An arginine stands out from one helix of our target, a long, charged side chain in a stretch rich in small alanines and glycines. The target is an RNase III domain-containing protein from Emiliania huxleyi.

Here is its sequence: MSLAPEQREWTPPDAGDRPEAAEMLSRLTPGTLAYLGDAVYEQSVRERLLWPPSRIDSLTSRVQRLVRAEGQEALLRATVAGFGLSEEEQEWVRRGRNSAGRGPRRLHPSVYRAATGFECLVGYLHITDRDRCAALLEFCHGLGEPPEEETLDEEGGP

We began with this helical minibinder of 66 residues: MSRYKRLFKSLKEIAEEAKSKESYEMAEIIAKKLYADAKREGNGGLSEEDMEELKEVIELFEEKAQ

Here is the predicted structure of the unmutated complex.
Amino acid sequence: MSLAPEQREWTPPDAGDRPEAAEMLSRLTPGTLAYLGDAVYEQSVRERLLWPPSRIDSLTSRVQRLVRAEGQEALLRATVAGFGLSEEEQEWVRRGRNSAGRGPRRLHPSVYRAATGFECLVGYLHITDRDRCAALLEFCHGLGEPPEEETLDEEGGP
Amino acid sequence: MSRYKRLFKSLKEIAEEAKSKESYEMAEIIAKKLYADAKREGNGGLSEEDMEELKEVIELFEEKAQ
């Protein structure tokens, strides 16, 4: 019990019964899922890097490196190679890639498409399988961390 | 094919295809993590030759990321 309950808490208005995930997916676009996945992934990165505490400019820089399109493209390749995506998950990656709009001019279009595919996968899993989404995010965070033990006292460069 | 071998193959593809310093920066991080994890797990199914090649790939990524 890490936080005391509030005397009054905000809850969103009840929007009525939500459809099952399959019905939701039939009415959502890959672009909408990528939009959600962008936020889900960035929140996860920020939470992962929050501890141990560091200066805000260092935190911001580290977060940006992981959440920018080039980082997401590399993570998507690693995910395809190492996480073991189902056929349906691979299809949502493909749909996300194909739905990508015009990207920033500094980015190669294939990088922007891959990043959108990664975000679409995250959004899809967030809606359909929260445990699977968490496993994917943990896999990604493990790749972005320094090695735990073997680099501790190798040879100190600066 | 082991998970480590598939990931190593993916990193080699990045080495051939990456289009920016930023892509190499992320690839370097992933490659160093792969090497450390594989070494901890008896190379993780990678051969000694694979491990040496991975070190060379890491050096390439370090160079390209500058």

That arginine, Arg77, formed salt bridges with the binder's Glu13 and Glu17. Each trial applied one or more binder substitutions to the running best, initially the starting design. All the structures and binding changes here were computed, and none was measured at the bench.

In the first trial we assessed K19E+E25Y, and the prediction was strongly detrimental. The binder's Lys19, in a loop, had rested against target His108, while Glu25 in helix 2 had formed a salt bridge with target Arg68. The variant could not be placed reliably on the target. Losing that charge pair was a plausible cause, although either substitution could have contributed.

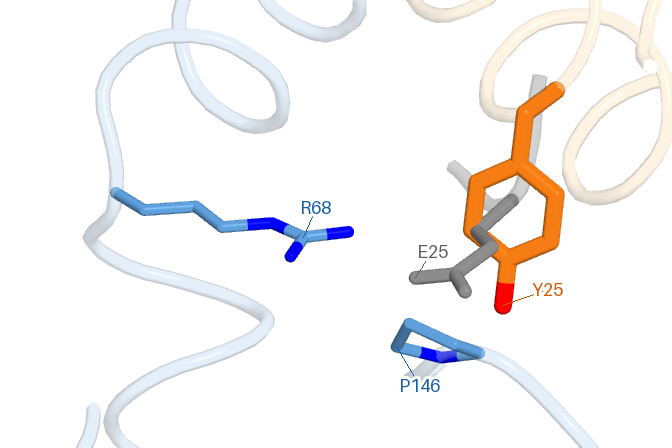
E25Y is shown near target Arg68 and Pro146, with the old side chain gray, the new one orange and target residues blue. The close-ups each come from a single predicted structure, whose polar contacts are dashed; the text counts only contacts that most of the models share.

The K33Y variant was predicted to be a far worse binder than the running best. Lys33, in binder helix 2, had lain against target Gly142, near the end of a helix. With tyrosine there, no dependable complex emerged. Perhaps a rigid ring could not fit where a flexible, positive chain had.

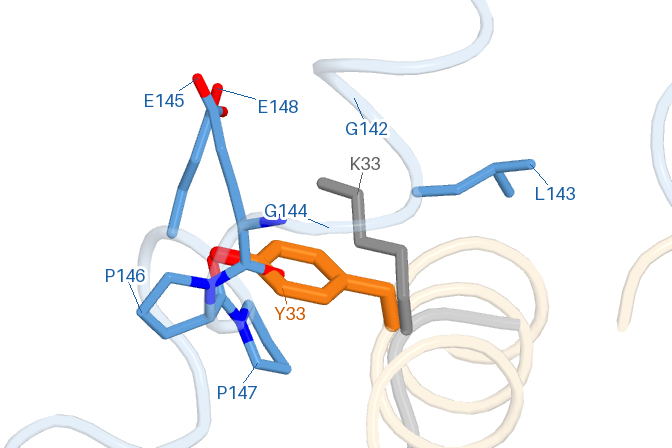
K33Y is overlaid on the earlier design's pose, beside target Gly142 through Glu148.

Against the target, the K33R form performed far better in the modelling and became the running best. Where lysine had simply touched Gly142, arginine hydrogen-bonded to the target backbone at Gly142, Glu145 and Pro146 and settled against Leu143 and Pro147. Nearby, binder Lys32 gained contact with target Leu152, and binder Ala36 with Thr151. The end of a helix exposes carbonyl oxygens, and arginine's broad guanidinium group probably suited them because it can donate hydrogen bonds in several directions.

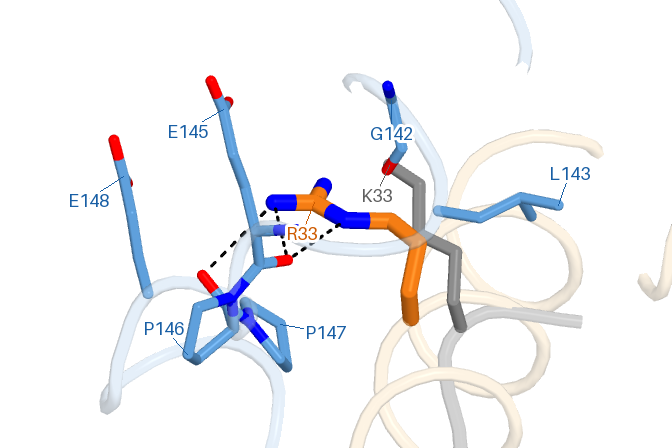
K33R is shown with target Gly142, Leu143, Glu145, Pro146 and Pro147.

With Arg33 carried forward, we evaluated E25R+K32Y, and the computed verdict was severely detrimental. In helix 2, Glu25 had paired with target Arg68, and Lys32 had leaned on target Pro147 and Leu152. The variant had no trustworthy docked position. An arginine facing Arg68 would be expected to repel it, but we could not separate that from the added bulk at position 32.

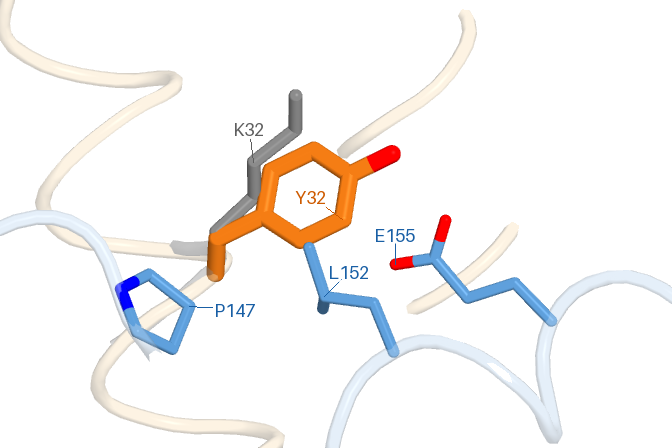
K32Y is superimposed on the earlier design's pose, near target Pro147, Leu152 and Glu155.

The R6Y variant was modelled as a worse binder than the running best. Arg6, in binder helix 1, had both touched target Ala81 and hydrogen-bonded to its backbone. Tyrosine kept the contact but lost the bond, which may explain the decline. Binder Lys19 also left target His108 for a salt bridge with Glu73, close to the like charge of Arg77.

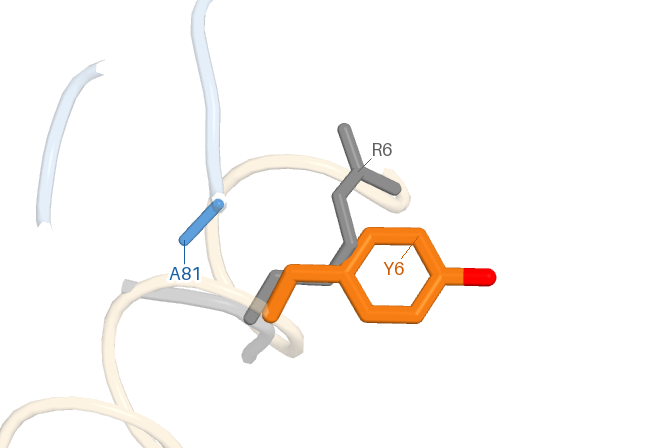
R6Y is shown beside target Ala81.

The R33W form was expected to perform far worse than the running best. Arginine's hydrogen bonds to the target backbone gave way to an uncertain arrangement of the whole complex. Tryptophan is large, but it is neutral and a limited hydrogen-bond donor, so size alone apparently did not satisfy this site.

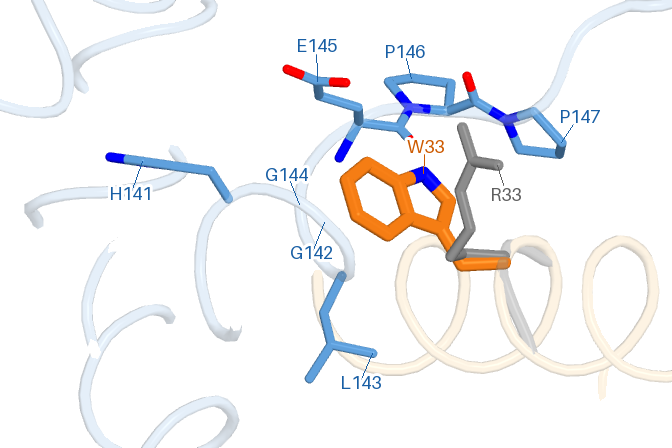
R33W is laid over the earlier design's pose, alongside target His141 through Pro147.

We then assessed I29L, which came out as detrimental in the prediction. At this helix 2 position, both isoleucine and leucine lay against target Gly144, and binder Ile30 even gained a contact with target Ala78. The contacts did not explain the loss.

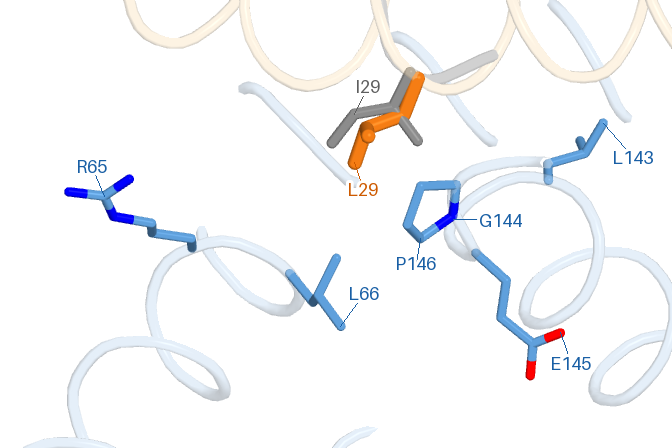
I29L is shown among target Arg65, Leu66, Leu143 and Gly144.

The R6K+I29M variant was a far worse predicted binder than the running best. Lys6 still touched target Ala81 but lacked arginine's backbone hydrogen bond. Met29 only grazed target Arg65, Leu66, Leu143 and Gly144, where isoleucine had sat against Gly144. Binder Lys32 and Ala36 also lost their respective contacts with target Leu152 and Thr151. Both binder helices seemed to have loosened their hold, though neither substitution was tested alone.

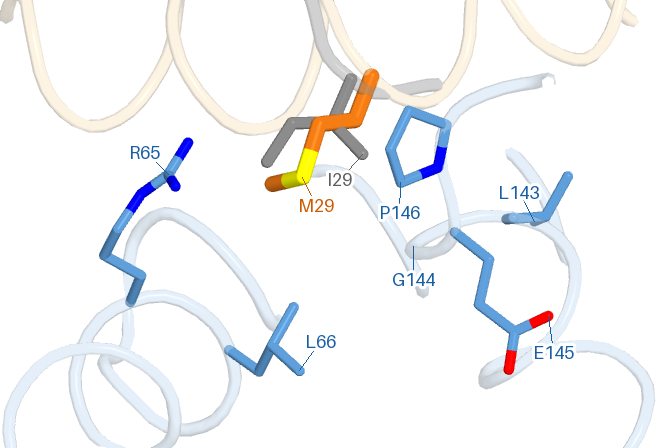
I29M is shown with target Arg65, Leu66 and Leu143 through Pro146.

In the calculations, the Y35P form fared far worse than the running best. Binder Tyr35 had only brushed target Thr151, yet the variant found no convincing placement. Proline lacks the amide hydrogen that a helix relies on, so the likely damage was to helix 2 itself, close to Arg33.

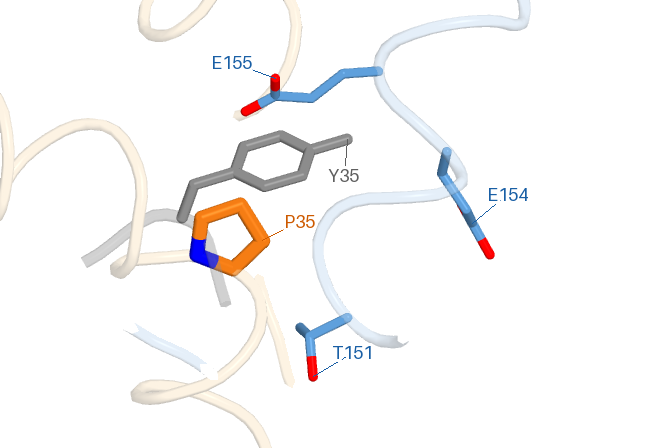
Y35P is overlaid on the earlier design's pose, near target Thr151, Glu154 and Glu155.

For M26S+R33W, the modelled verdict was strongly detrimental. Met26, in binder helix 2, had nestled among target Leu66, Gly71, Ala74 and Leu75, while Arg33 had bonded to the target backbone. No reliable complex remained. A small, polar serine would probably fill that greasy patch poorly, but R33W had already caused a large loss alone, so we learned little about position 26.

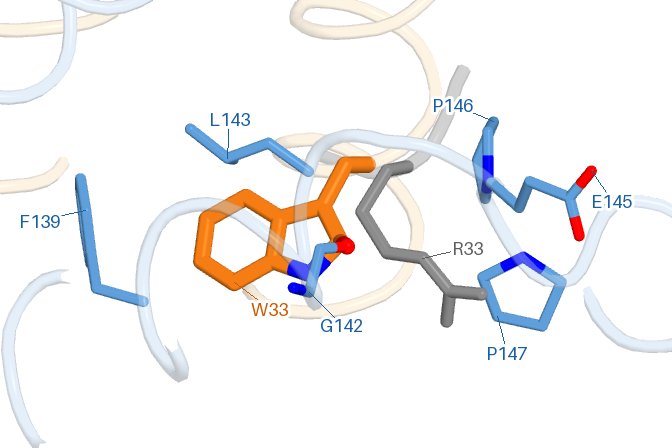
R33W is shown near target Phe139, Gly142, Leu143 and Pro147.

The R33Q+E52M variant was computed to bind far worse than the running best, and its position on the target was uncertain. Glu52, in binder helix 3, had scarcely reached target Pro158, which made the loss of Arg33's backbone bonds the likelier cause. Glutamine can donate hydrogen bonds too, but it has neither arginine's reach nor its charge.

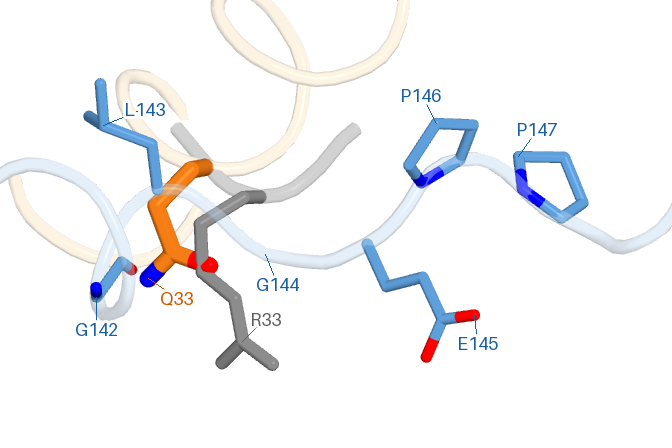
R33Q is shown beside target Gly142 through Pro147.

Against the target, the R3M+R33K form was predicted to perform worse than the running best. In helix 1, Met3 touched target Gly82 just as Arg3 had. Lys33 lay against target Gly142 and Leu143 without arginine's backbone hydrogen bonds, while binder Ile58 picked up a contact with target Leu152. Together with the earlier K33R result, this suggested that positive charge was only part of what arginine supplied.

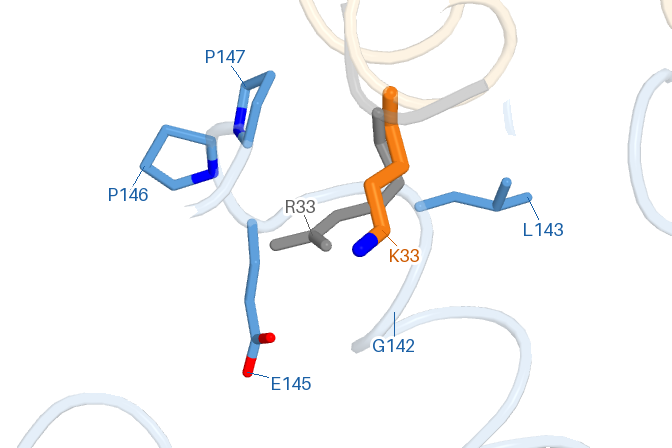
R33K is shown with target Gly142, Leu143, Glu145, Pro146 and Pro147.

We evaluated K32I, and the computed effect was detrimental. Isoleucine retained lysine's contacts with target Pro147 and Leu152, but its neighbour Arg33 lost the hydrogen bond to target Pro146. Binder Lys19 again moved from target His108 toward Glu73 and Arg77. A branched side chain may have disturbed the fit around Arg33, although that was only a tentative explanation.

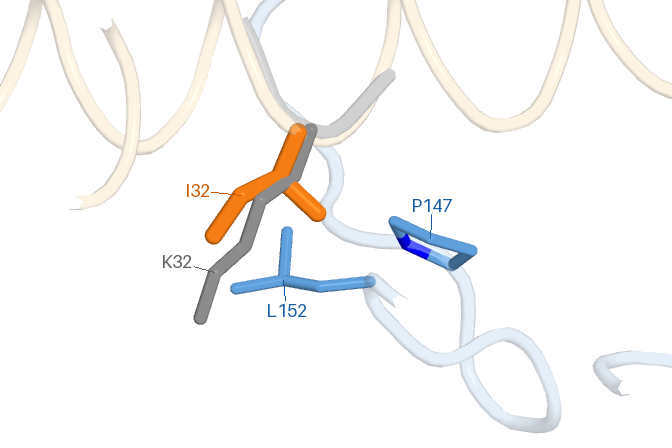
K32I is shown against target Pro147 and Leu152.

The R6K+M26I variant was expected to be a far worse binder than the running best. Arg6 had bonded to the backbone of target Ala81, and Met26 had reached the patch around target Gly71 and Ala74. The variant could not be docked with confidence. Isoleucine is hydrophobic but shorter and stiffer than methionine, so it may have fitted poorly, though R6K could equally have contributed.

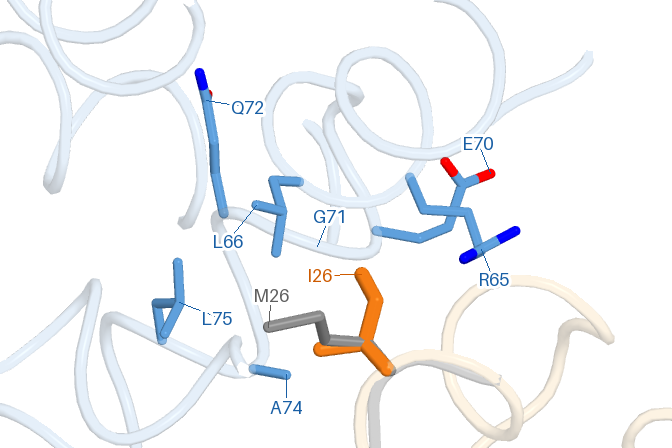
M26I is superimposed on the earlier design's pose, among target Leu66, Gly71, Ala74 and Leu75.

The I29Y form performed far worse than the running best in the prediction. Isoleucine had sat against target Gly144, whereas the larger tyrosine merely skimmed Leu143 and Gly144. Considering leucine and methionine as well, we could infer that isoleucine's compact, branched shape suited this close approach to the target backbone.

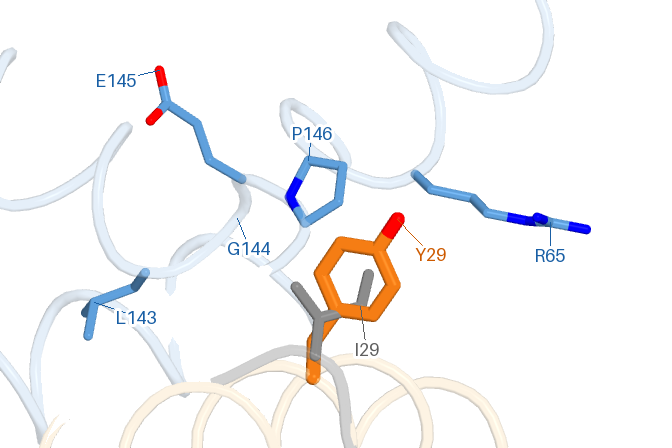
I29Y is shown near target Arg65 and Leu143 through Pro146.

We assessed S23V+E25D, and the predicted effect was beneficial, making this the running best. In helix 2, Ser23 had hardly met target Glu70 and Glu73, whereas valine rested against Glu70. Asp25 kept the salt bridge to target Arg68 and added one to Arg65. Elsewhere, binder Ile30 reached target Leu75, and binder Lys19 traded His108 for a salt bridge with Glu73, near Arg77. Closer packing and fuller charge pairing could both have helped, and the trial did not separate them.

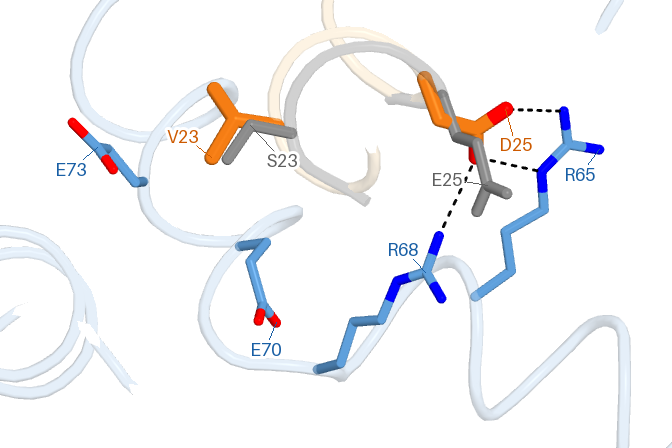
S23V+E25D is shown with target Arg65, Arg68, Glu70 and Glu73.

Built on that design, the S10M+A36V variant was a better predicted binder than the running best and replaced it. In helix 1, Ser10 had made only glancing contact with target Arg77, Ala78 and Ala81, and methionine lay against them all. In helix 2, Ala36 had by then only brushed target Pro147, whereas valine engaged Pro147, Thr151 and Leu152. Binder Ile30 lost target Leu75, and Arg33 lost its bond to target Gly142. The added nonpolar packing, from either substitution or both, presumably outweighed those losses.

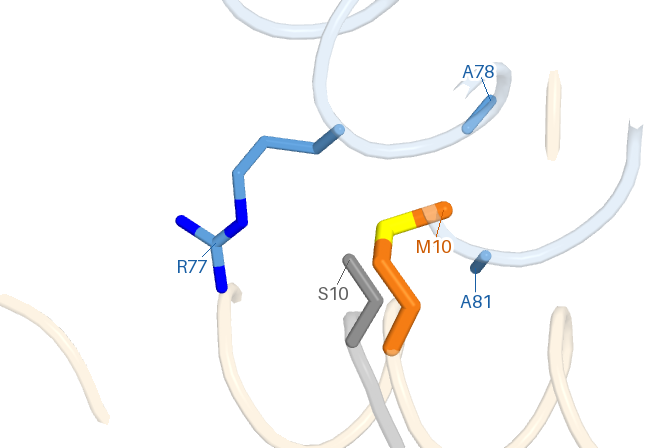
S10M is shown beside target Arg77, Ala78 and Ala81.

That design was the overall best. It carried S10M+S23V+E25D+K33R+A36V, had a confidently modelled interface, and was predicted to bind far better than the starting design.

Here is its sequence: MSRYKRLFKMLKEIAEEAKSKEVYDMAEIIAKRLYVDAKREGNGGLSEEDMEELKEVIELFEEKAQ

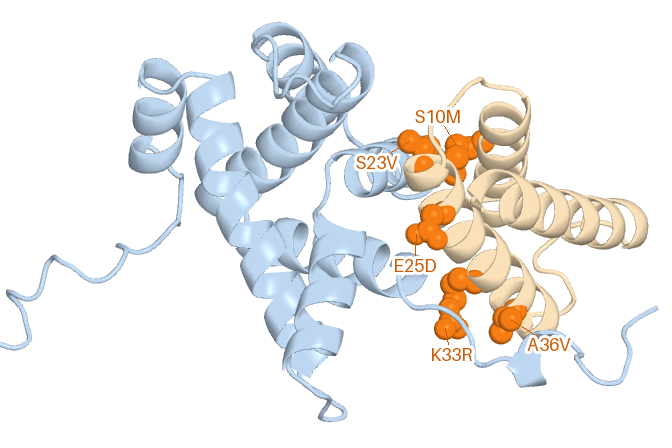
The whole final complex is shown with the target pale blue, the binder pale orange and the side chains that differ from the start as orange spheres.

So what did this target want from a binder? Most clearly, the predictions favored arginine at binder position 33, lying against target Leu143 and Pro147 and bonding to the backbone, at Glu145 in the final design. They favored keeping isoleucine at 29 over target Gly144, arginine at 6 for the backbone of Ala81, and lysine at 32 beside Pro147 and Leu152.

From paired substitutions came less direct support for aspartate at binder position 25, facing target Arg65 and Arg68, and for nonpolar side chains where contact had been slight: methionine at 10 and valine at 23 and 36. Binder Met26 remained on the patch formed by target Leu66, Gly71 and Ala74, while the binder's Glu13 and Glu17, never varied, still paired with target Arg77.

The predictions argued against aromatic rings at binder positions 6, 29 and 33, proline within helix 2, and probably any loss of the negative charge at 25. They also warned against trusting a substitution because it looked conservative: leucine did not stand in for isoleucine at 29, nor lysine for arginine at 33.